The starting design is a nanobody of 121 residues set against a largely helical face of ClpS, the ATP-dependent Clp protease adapter protein of Streptomyces coelicolor. All structures here are computed, and every verdict on binding comes from a predicted score for the interface, not from measurement.

Target sequence: MEIEKTESAEEVFAVPEPDVPWVTIVHNDPVNLMSYVTYVFQSYFGYSKDKATKLMMDVHHKGRAVVSSGSREEMERDVQAMHGYGLWATLQQDRK

Starting nanobody: QVQLVETGGGLVQPGGSLRLSCTASGFTLSKSNTHWVRQAPGKGLEWLSGILPGGDEKFYADSVKGRFTISRDNAKNTLYLQMNSLQPDDTAVYFCAKDGSRYDPNPNIYWGQGTQVTVSS

This is the structural model for those sequences.
């Protein structure tokens, strides 16, 4: 195999992928209970009670929270999981 | 291979009580995130209660807090929902569910077949 000829086909863009991670953002939703949101953050992400509560409070009070960051593929998976739980979630690059 | 089987539903008068059971096979309840939902006739799914693997953290929707209690018997690999002070609008099909986590390659949610609870005089 071999295999070392991947540099020319896959690297079309000059965007510095390591410097601009992707994030999953959960937005406030008037339908979902604070206890449910906390449950989802602890159950899906495995976060501590303190971290899950802080993120939930940010969603409730600030209207949104960044709940995870990483590669685009990882964040797409996290967004789909949040949608499966019925939460309002979006994906974006963390350009800040 | 993952299976969840709900039992304990039935007809009950207003103010009455029922205990639902959810027997799991193909996975260990004490190592999984599990929860109860219900679906009333013509309505969507309503999350009711969840329990984390350690069993110390339990969660309830406001609509059932104080009336419903989630619990687990690890020796029987069985999840329970004790439902007290039942009212006609608690009438629904009740499901237990196993959640996937971020660390599962295929984080599927698995559901039981449901058990009917009817609250009527």
């Amino acid at each position: 195999m071999e295999i070392e000829k991947t540099e020319s086909a896959e690297e079309v863009f000059a965007v510095p992928e390591p410097d601009v991670p992707w994030v999953t953002i959960v937005h406030n939703d008037p339908v979902n209970l604070m206890s449910y949101v906390t449950y989802v953050f602890q159950s899906y992400f495995g976060y501590s009670k303190d971290k899950a509560t802080k993120l939930m409070m940010d969603v409730h009070h600030k209207g949104r929270a960044v709940v995870s960051s990483g590669s685009r593929e990882e964040m797409e998976r996290d967004v789909q999981a949040m949608h499966g739980y019925g939460l309002w979630a979006t994906l974006q690059q963390d350009r800040k | 291979q993952v299976q969840l089987v709900e039992t304990g539903g039935g007809l009950v008068q207003p103010g009455g009580s029922l205990r639902l059971s959810c027997t799991a096979s193909g996975f260990t309840l004490s190592k999984s995130n599990t929860h109860w939902v219900r679906q009333a006739p013509g309505k969507g799914l309503e999350w009711l209660s969840g329990i984390l693997p350690g069993g110390d953290e339990k969660f309830y929707a406001d609509s059932v807090k104080g009336r419903f209690t989630i619990s687990r018997d690890n020796a029987k690999n069985t999840l329970y929902l004790q439902m007290n002070s039942l009212q006609p609008d608690d009438t629904a099909v009740y499901f237990c569910a196993k959640d996937g986590s971020r660390y599962d390659p295929n984080p599927n949610i698995y559901w039981g077949q449901g058990t009917q609870v009817t609250v009527s005089s």

Numbering runs sequentially along each chain and follows no antibody scheme. The binder gathers H35, W47, L52 and F59 around target Y39, to which its D99 makes a hydrogen bond. Binder N33, E57 and Y60 add hydrogen bonds to target S43, Q42 and S35, respectively. In CDR3, the backbone of G100 bonds to target Y85, while R102 lies against target Y44 and F45 and forms a salt bridge with target D78.

Each mutant is made from, and compared with, the best design so far, called the parent. All mutations are in the binder.

## Mutant 1: Y103M

With Y103M in CDR3, predicted binding is probably weaker. The tyrosine only grazes target F45, yet the methionine version cannot be placed reliably on the target. The ring may help shape the loop, but so light a contact does not explain the result.

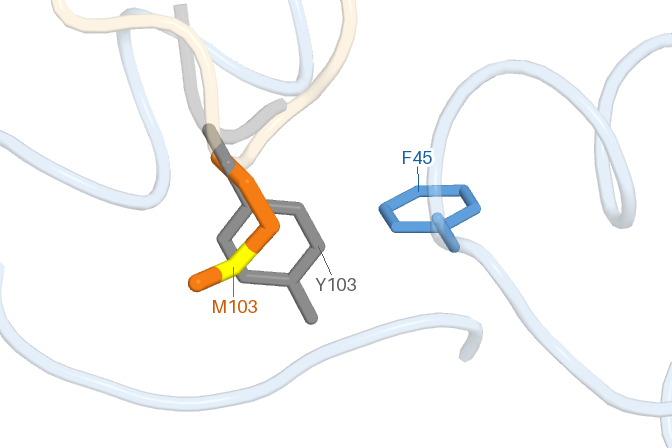
Y103M beside target F45, with the old side chain in gray, the new one in orange and the target in blue. Throughout, dashed lines are the polar contacts of just the one model drawn; the text counts only contacts that most of the models share.

## Mutant 2: T34Y and G50F

The pair T34Y and G50F comes out far behind in the prediction. In the parent, T34 of CDR1 and G50 of CDR2 each just reach target Y39; the mutant has no dependable binding geometry. Two added rings may crowd the space around that tyrosine, though neither can be blamed individually.

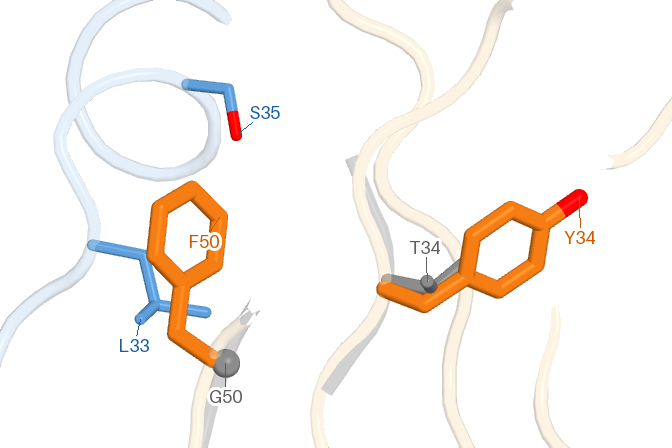
G50F and T34Y with target L33 and S35, the parent overlaid on the mutant's pose.

## Mutant 3: T34I and S101Y

Combining T34I with S101Y leaves the design about level by the score, and the parent is retained. I34 has no lasting target contact, while Y101 in CDR3 brushes target S43 and Y44, as the serine does, and also G46.

The binder shifts. Its V37 meets target Y36, and the backbones of its G44 and L45 bond to target V31 and N32, but its N33 lets go of target S43 and its L52 leaves target Y39. Gains and losses appear to cancel.

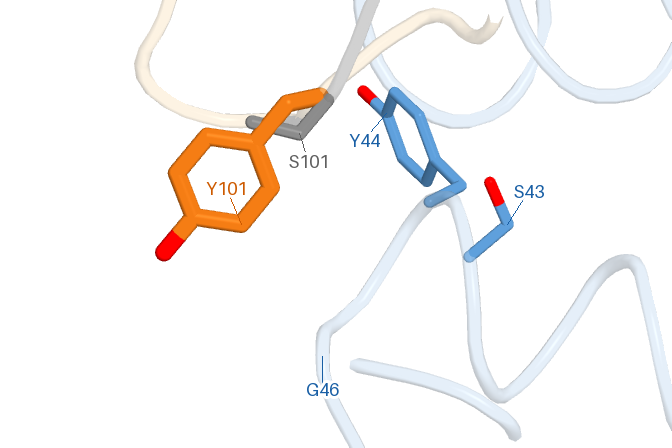
S101Y with target S43, Y44 and G46.

## Mutant 4: K58T and S101T

The mutant carrying K58T and S101T is superior by the score and becomes the parent. Position 58 in CDR2 makes no persistent contact as either residue, and T101 skims target S43 and Y44 just as serine does.

The differences lie elsewhere. The backbone of binder T34 now bonds to target Y39, and target Y85 gains a hydrogen bond from binder D99 and packing from I109. Binder R102 loses its packing against target D78 but keeps the salt bridge. A branched threonine might steady CDR3, although the two mutations cannot be credited separately.

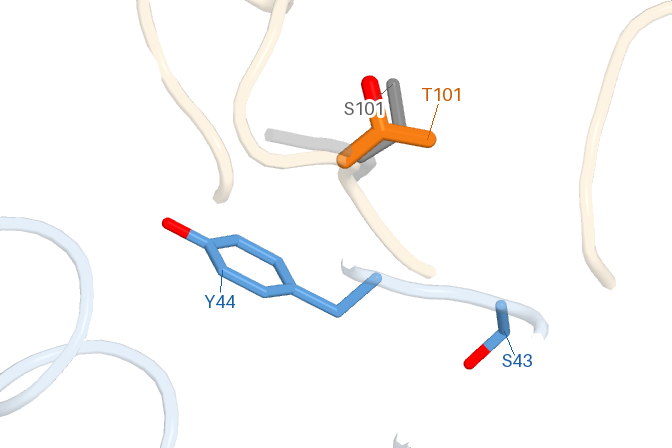
S101T with target S43 and Y44.

## Mutant 5: H35D and I51W

H35D together with I51W makes predicted binding far weaker. H35 of CDR1 rests against target Y39 in the parent, and I51 of CDR2 lies at the edge of contact with it. No convincing complex emerges for the mutant. A carboxylate is probably a poor substitute for a ring beside this tyrosine, and tryptophan may also distort CDR2.

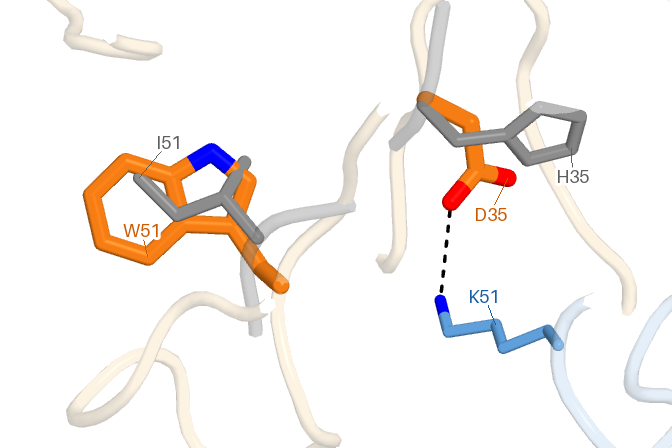
H35D and I51W with target K51, the parent overlaid on the mutant's pose.

## Mutant 6: G100Q and R102W

With G100Q and R102W, the design is far inferior by the score. The parent uses the G100 backbone to bond target Y85, and R102 for a backbone bond to target Y44, packing against Y44 and F45, and the salt bridge to D78. The mutant's placement is uncertain. Tryptophan offers packing surface but no positive charge, a plausible cause, though the glutamine may contribute.

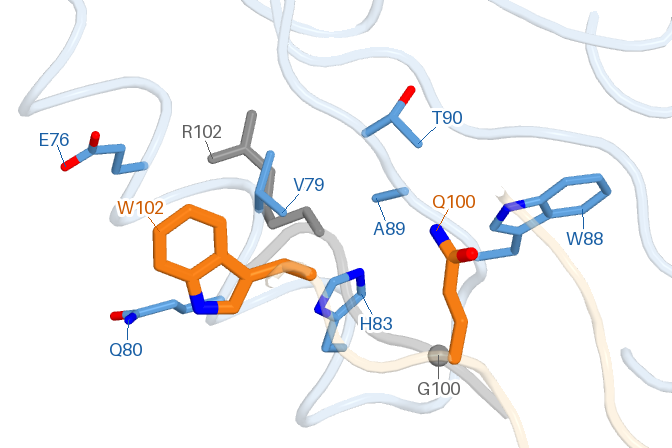
R102W and G100Q with target residues including E76, Q80, H83 and W88, the parent overlaid on the mutant's pose.

## Mutant 7: T34L and I109V

T34L paired with I109V falls far behind in the prediction. The parent's T34 bonds to target Y39 through its backbone, and I109 in CDR3 leans on target Y85; the mutant settles into no trustworthy pose. Valine shortens the reach toward Y85. Leucine keeps the backbone groups but lacks the beta branch of threonine and isoleucine, so it might position them differently.

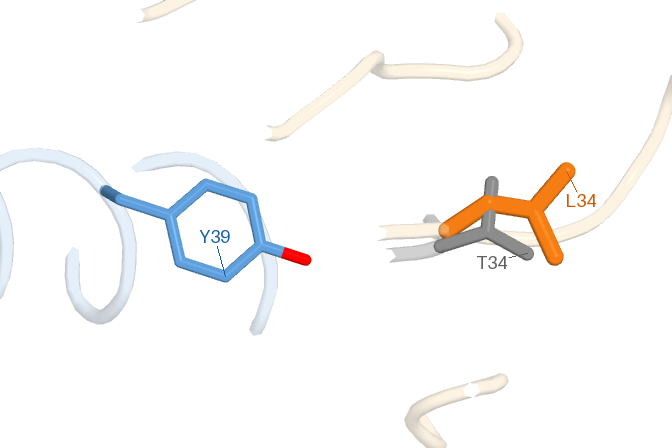
T34L with target Y39.

## Mutant 8: N33L and T34L

Predicted binding is far weaker with N33L and T34L. These CDR1 neighbours supply the parent with hydrogen bonds to the backbone of target S43 and to target Y39, and with two leucines the binder cannot be positioned with confidence. Losing the asparagine amide may matter. T34L is shared with the previous mutant, which makes it suspect without isolating it.

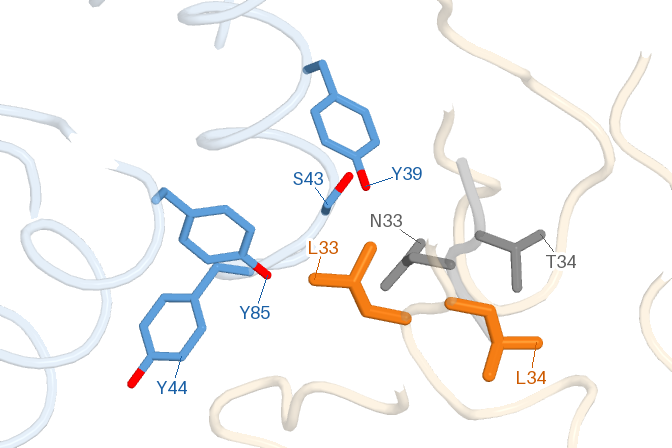
N33L and T34L with target Y39, S43, Y44 and Y85.

## Mutant 9: L52S

The single mutation L52S is far inferior by the score. Leucine in CDR2 spans target Y39, Q42 and S43, whereas the serine version finds no reliable seat. A small polar side chain presumably cannot replace the nonpolar surface that fits against this stretch of helix.

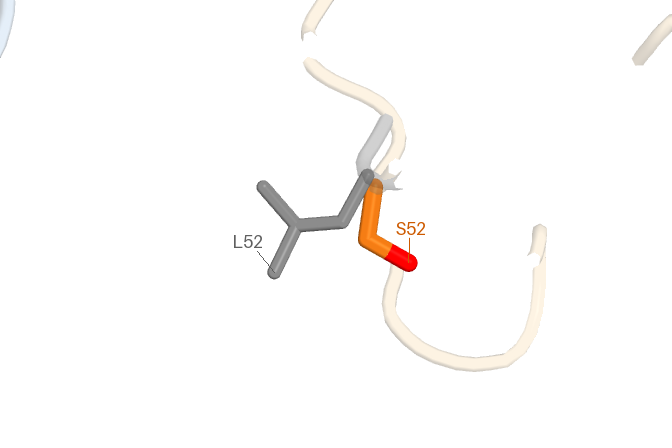
L52S, with the parent overlaid on the mutant's pose.

## Mutant 10: G100P

G100P comes out ahead in the prediction and is carried forward. Glycine's backbone hydrogen bond to target Y85 gives way to light contacts between proline and target S43, Y44 and Y85. These alone do not account for the gain. Proline restricts the backbone, so it may hold CDR3 nearer to a shape that fits.

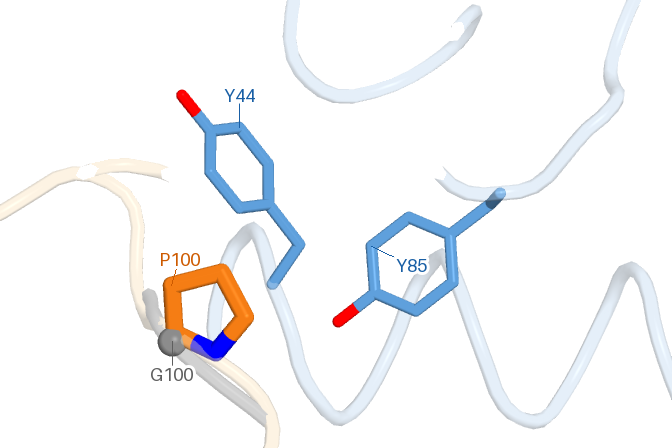
G100P with target Y44 and Y85.

## Mutant 11: N33H

With N33H, predicted binding is weaker. Histidine still lies against target S43 but lacks asparagine's hydrogen bond to that residue's backbone. Both side chains can donate such a bond, so the likely difference is geometry: the amide reaches its partner where the ring does not.

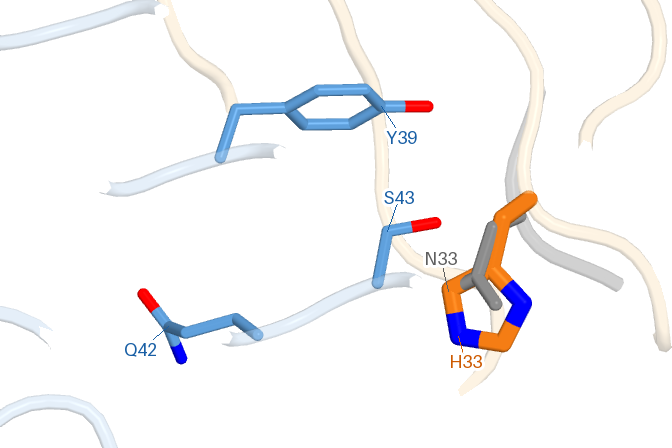
N33H with target Y39, Q42 and S43.

## Mutant 12: R102S and P105D

R102S and P105D together put the design far behind in the prediction. P105 has no regular partner on the target, whereas R102 engages target Y44, F45 and D78. The mutant yields no credible pose. Serine lacks both the length and the charge of arginine, and both mutants that replace R102 fare badly, although here the loss of proline could also disturb CDR3.

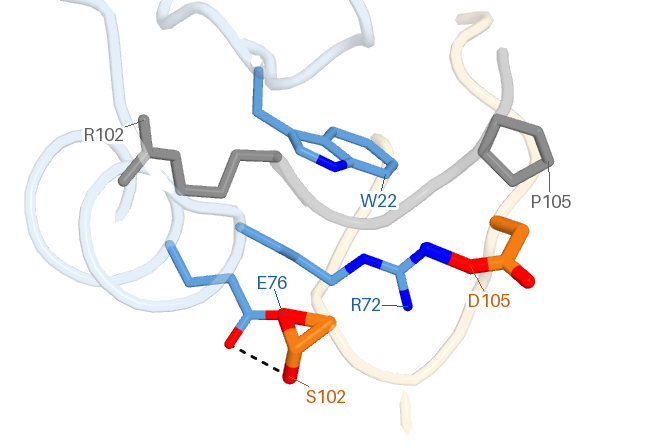
R102S and P105D with target W22, R72 and E76, the parent overlaid on the mutant's pose.

## Mutant 13: E57S

E57S is slightly inferior by the score. Glutamate in CDR2 bonds to target Q42; the shorter serine holds no stable contact, and binder F59 also loses its packing on Q42. Meanwhile binder P100 settles against target Y44 and Y85, and binder P107 against target R77, which may offset part of the loss.

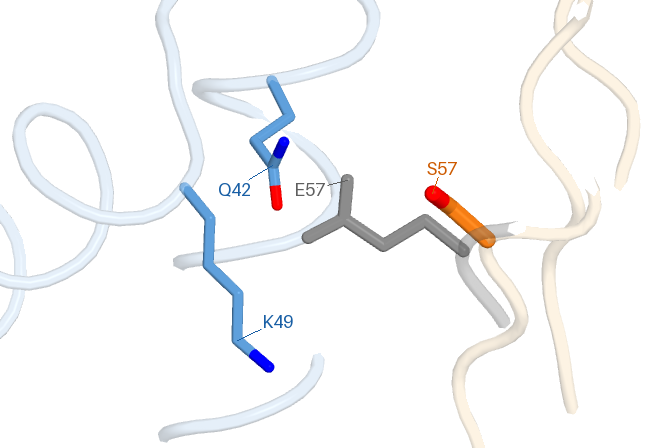
E57S with target Q42 and K49.

## Mutant 14: S30R and D99G

With S30R and D99G, predicted binding is stronger, and both mutations pass into the parent. Position 30 in CDR1 has no consistent contact before or after. D99 bonds to target Y39 and presses against Y39 and Y85, while glycine merely grazes Y85.

Other residues take up these partners: binder H35 now bonds to target Y39, and binder N33 to target Y85. Binder P100 gains packing on target Y44, though L52 loses it on target Y39. Removing a carboxylate from between two rings may lower the cost of shedding water, but a contribution from R30 cannot be excluded.

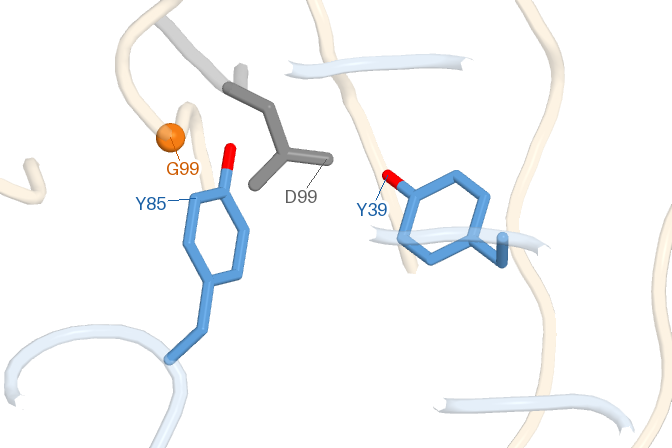
D99G with target Y39 and Y85.

## Mutant 15: P107L

P107L comes out ahead in the prediction and is kept. Proline in CDR3 sits against target Q80 and A81; leucine retains both and extends to target R77, while binder P100 gives up its packing on target Y44. The longer side chain probably covers more of the nonpolar surface offered by the alanine and the aliphatic stems of arginine and glutamine.

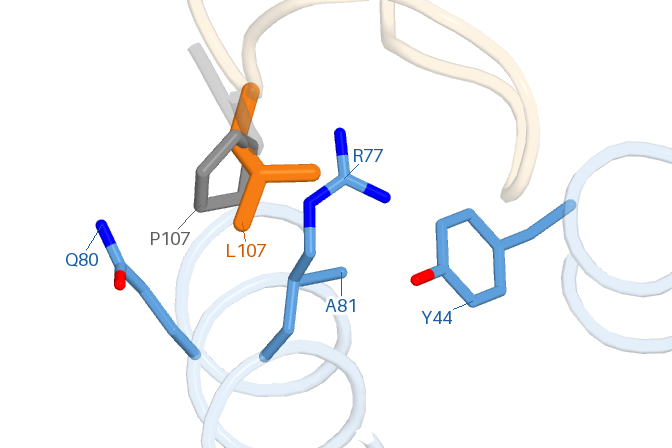
P107L with target Y44, R77, Q80 and A81.

## The resulting design

The best design overall is mutant 15, which carries S30R, K58T, D99G, G100P, S101T and P107L. It is far superior to the start by the score, and its interface is predicted with confidence.

Final nanobody: QVQLVETGGGLVQPGGSLRLSCTASGFTLRKSNTHWVRQAPGKGLEWLSGILPGGDETFYADSVKGRFTISRDNAKNTLYLQMNSLQPDDTAVYFCAKGPTRYDPNLNIYWGQGTQVTVSS

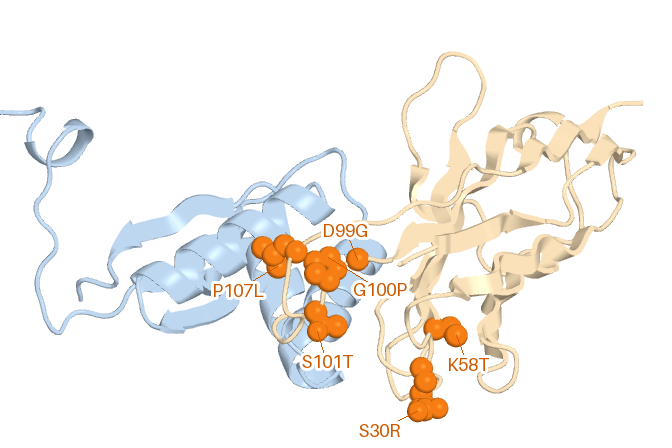
The final complex, with the target in pale blue, the binder in pale orange and side chains that differ from the start as orange spheres.

## What ClpS asks of a binder

Along the target helix from S35 to S43, the predictions favor aromatic and aliphatic packing from binder H35, W47, L52 and F59, with hydrogen bonds to target Y39 from H35 and the T34 backbone. They prefer asparagine at binder position 33, bonding to target S43 and Y85, and mildly prefer glutamate at 57, which ends up paired with target K49.

In CDR3 they favor proline at 100 against target Y85, leucine at 107 across target R77, Q80 and A81, and apparently arginine at 102, which combines packing on target Y44 and F45 with a salt bridge to D78. Binder G99 and T101 are supported only as members of pairs.

The predictions argue against a small polar residue at binder position 52 and against giving up the N33 hydrogen bond. On the less certain evidence of double mutants, they also disfavor replacing R102, putting leucine at 34 or aspartate at 35, and adding large rings at 34, 50 or 51, close to target Y39.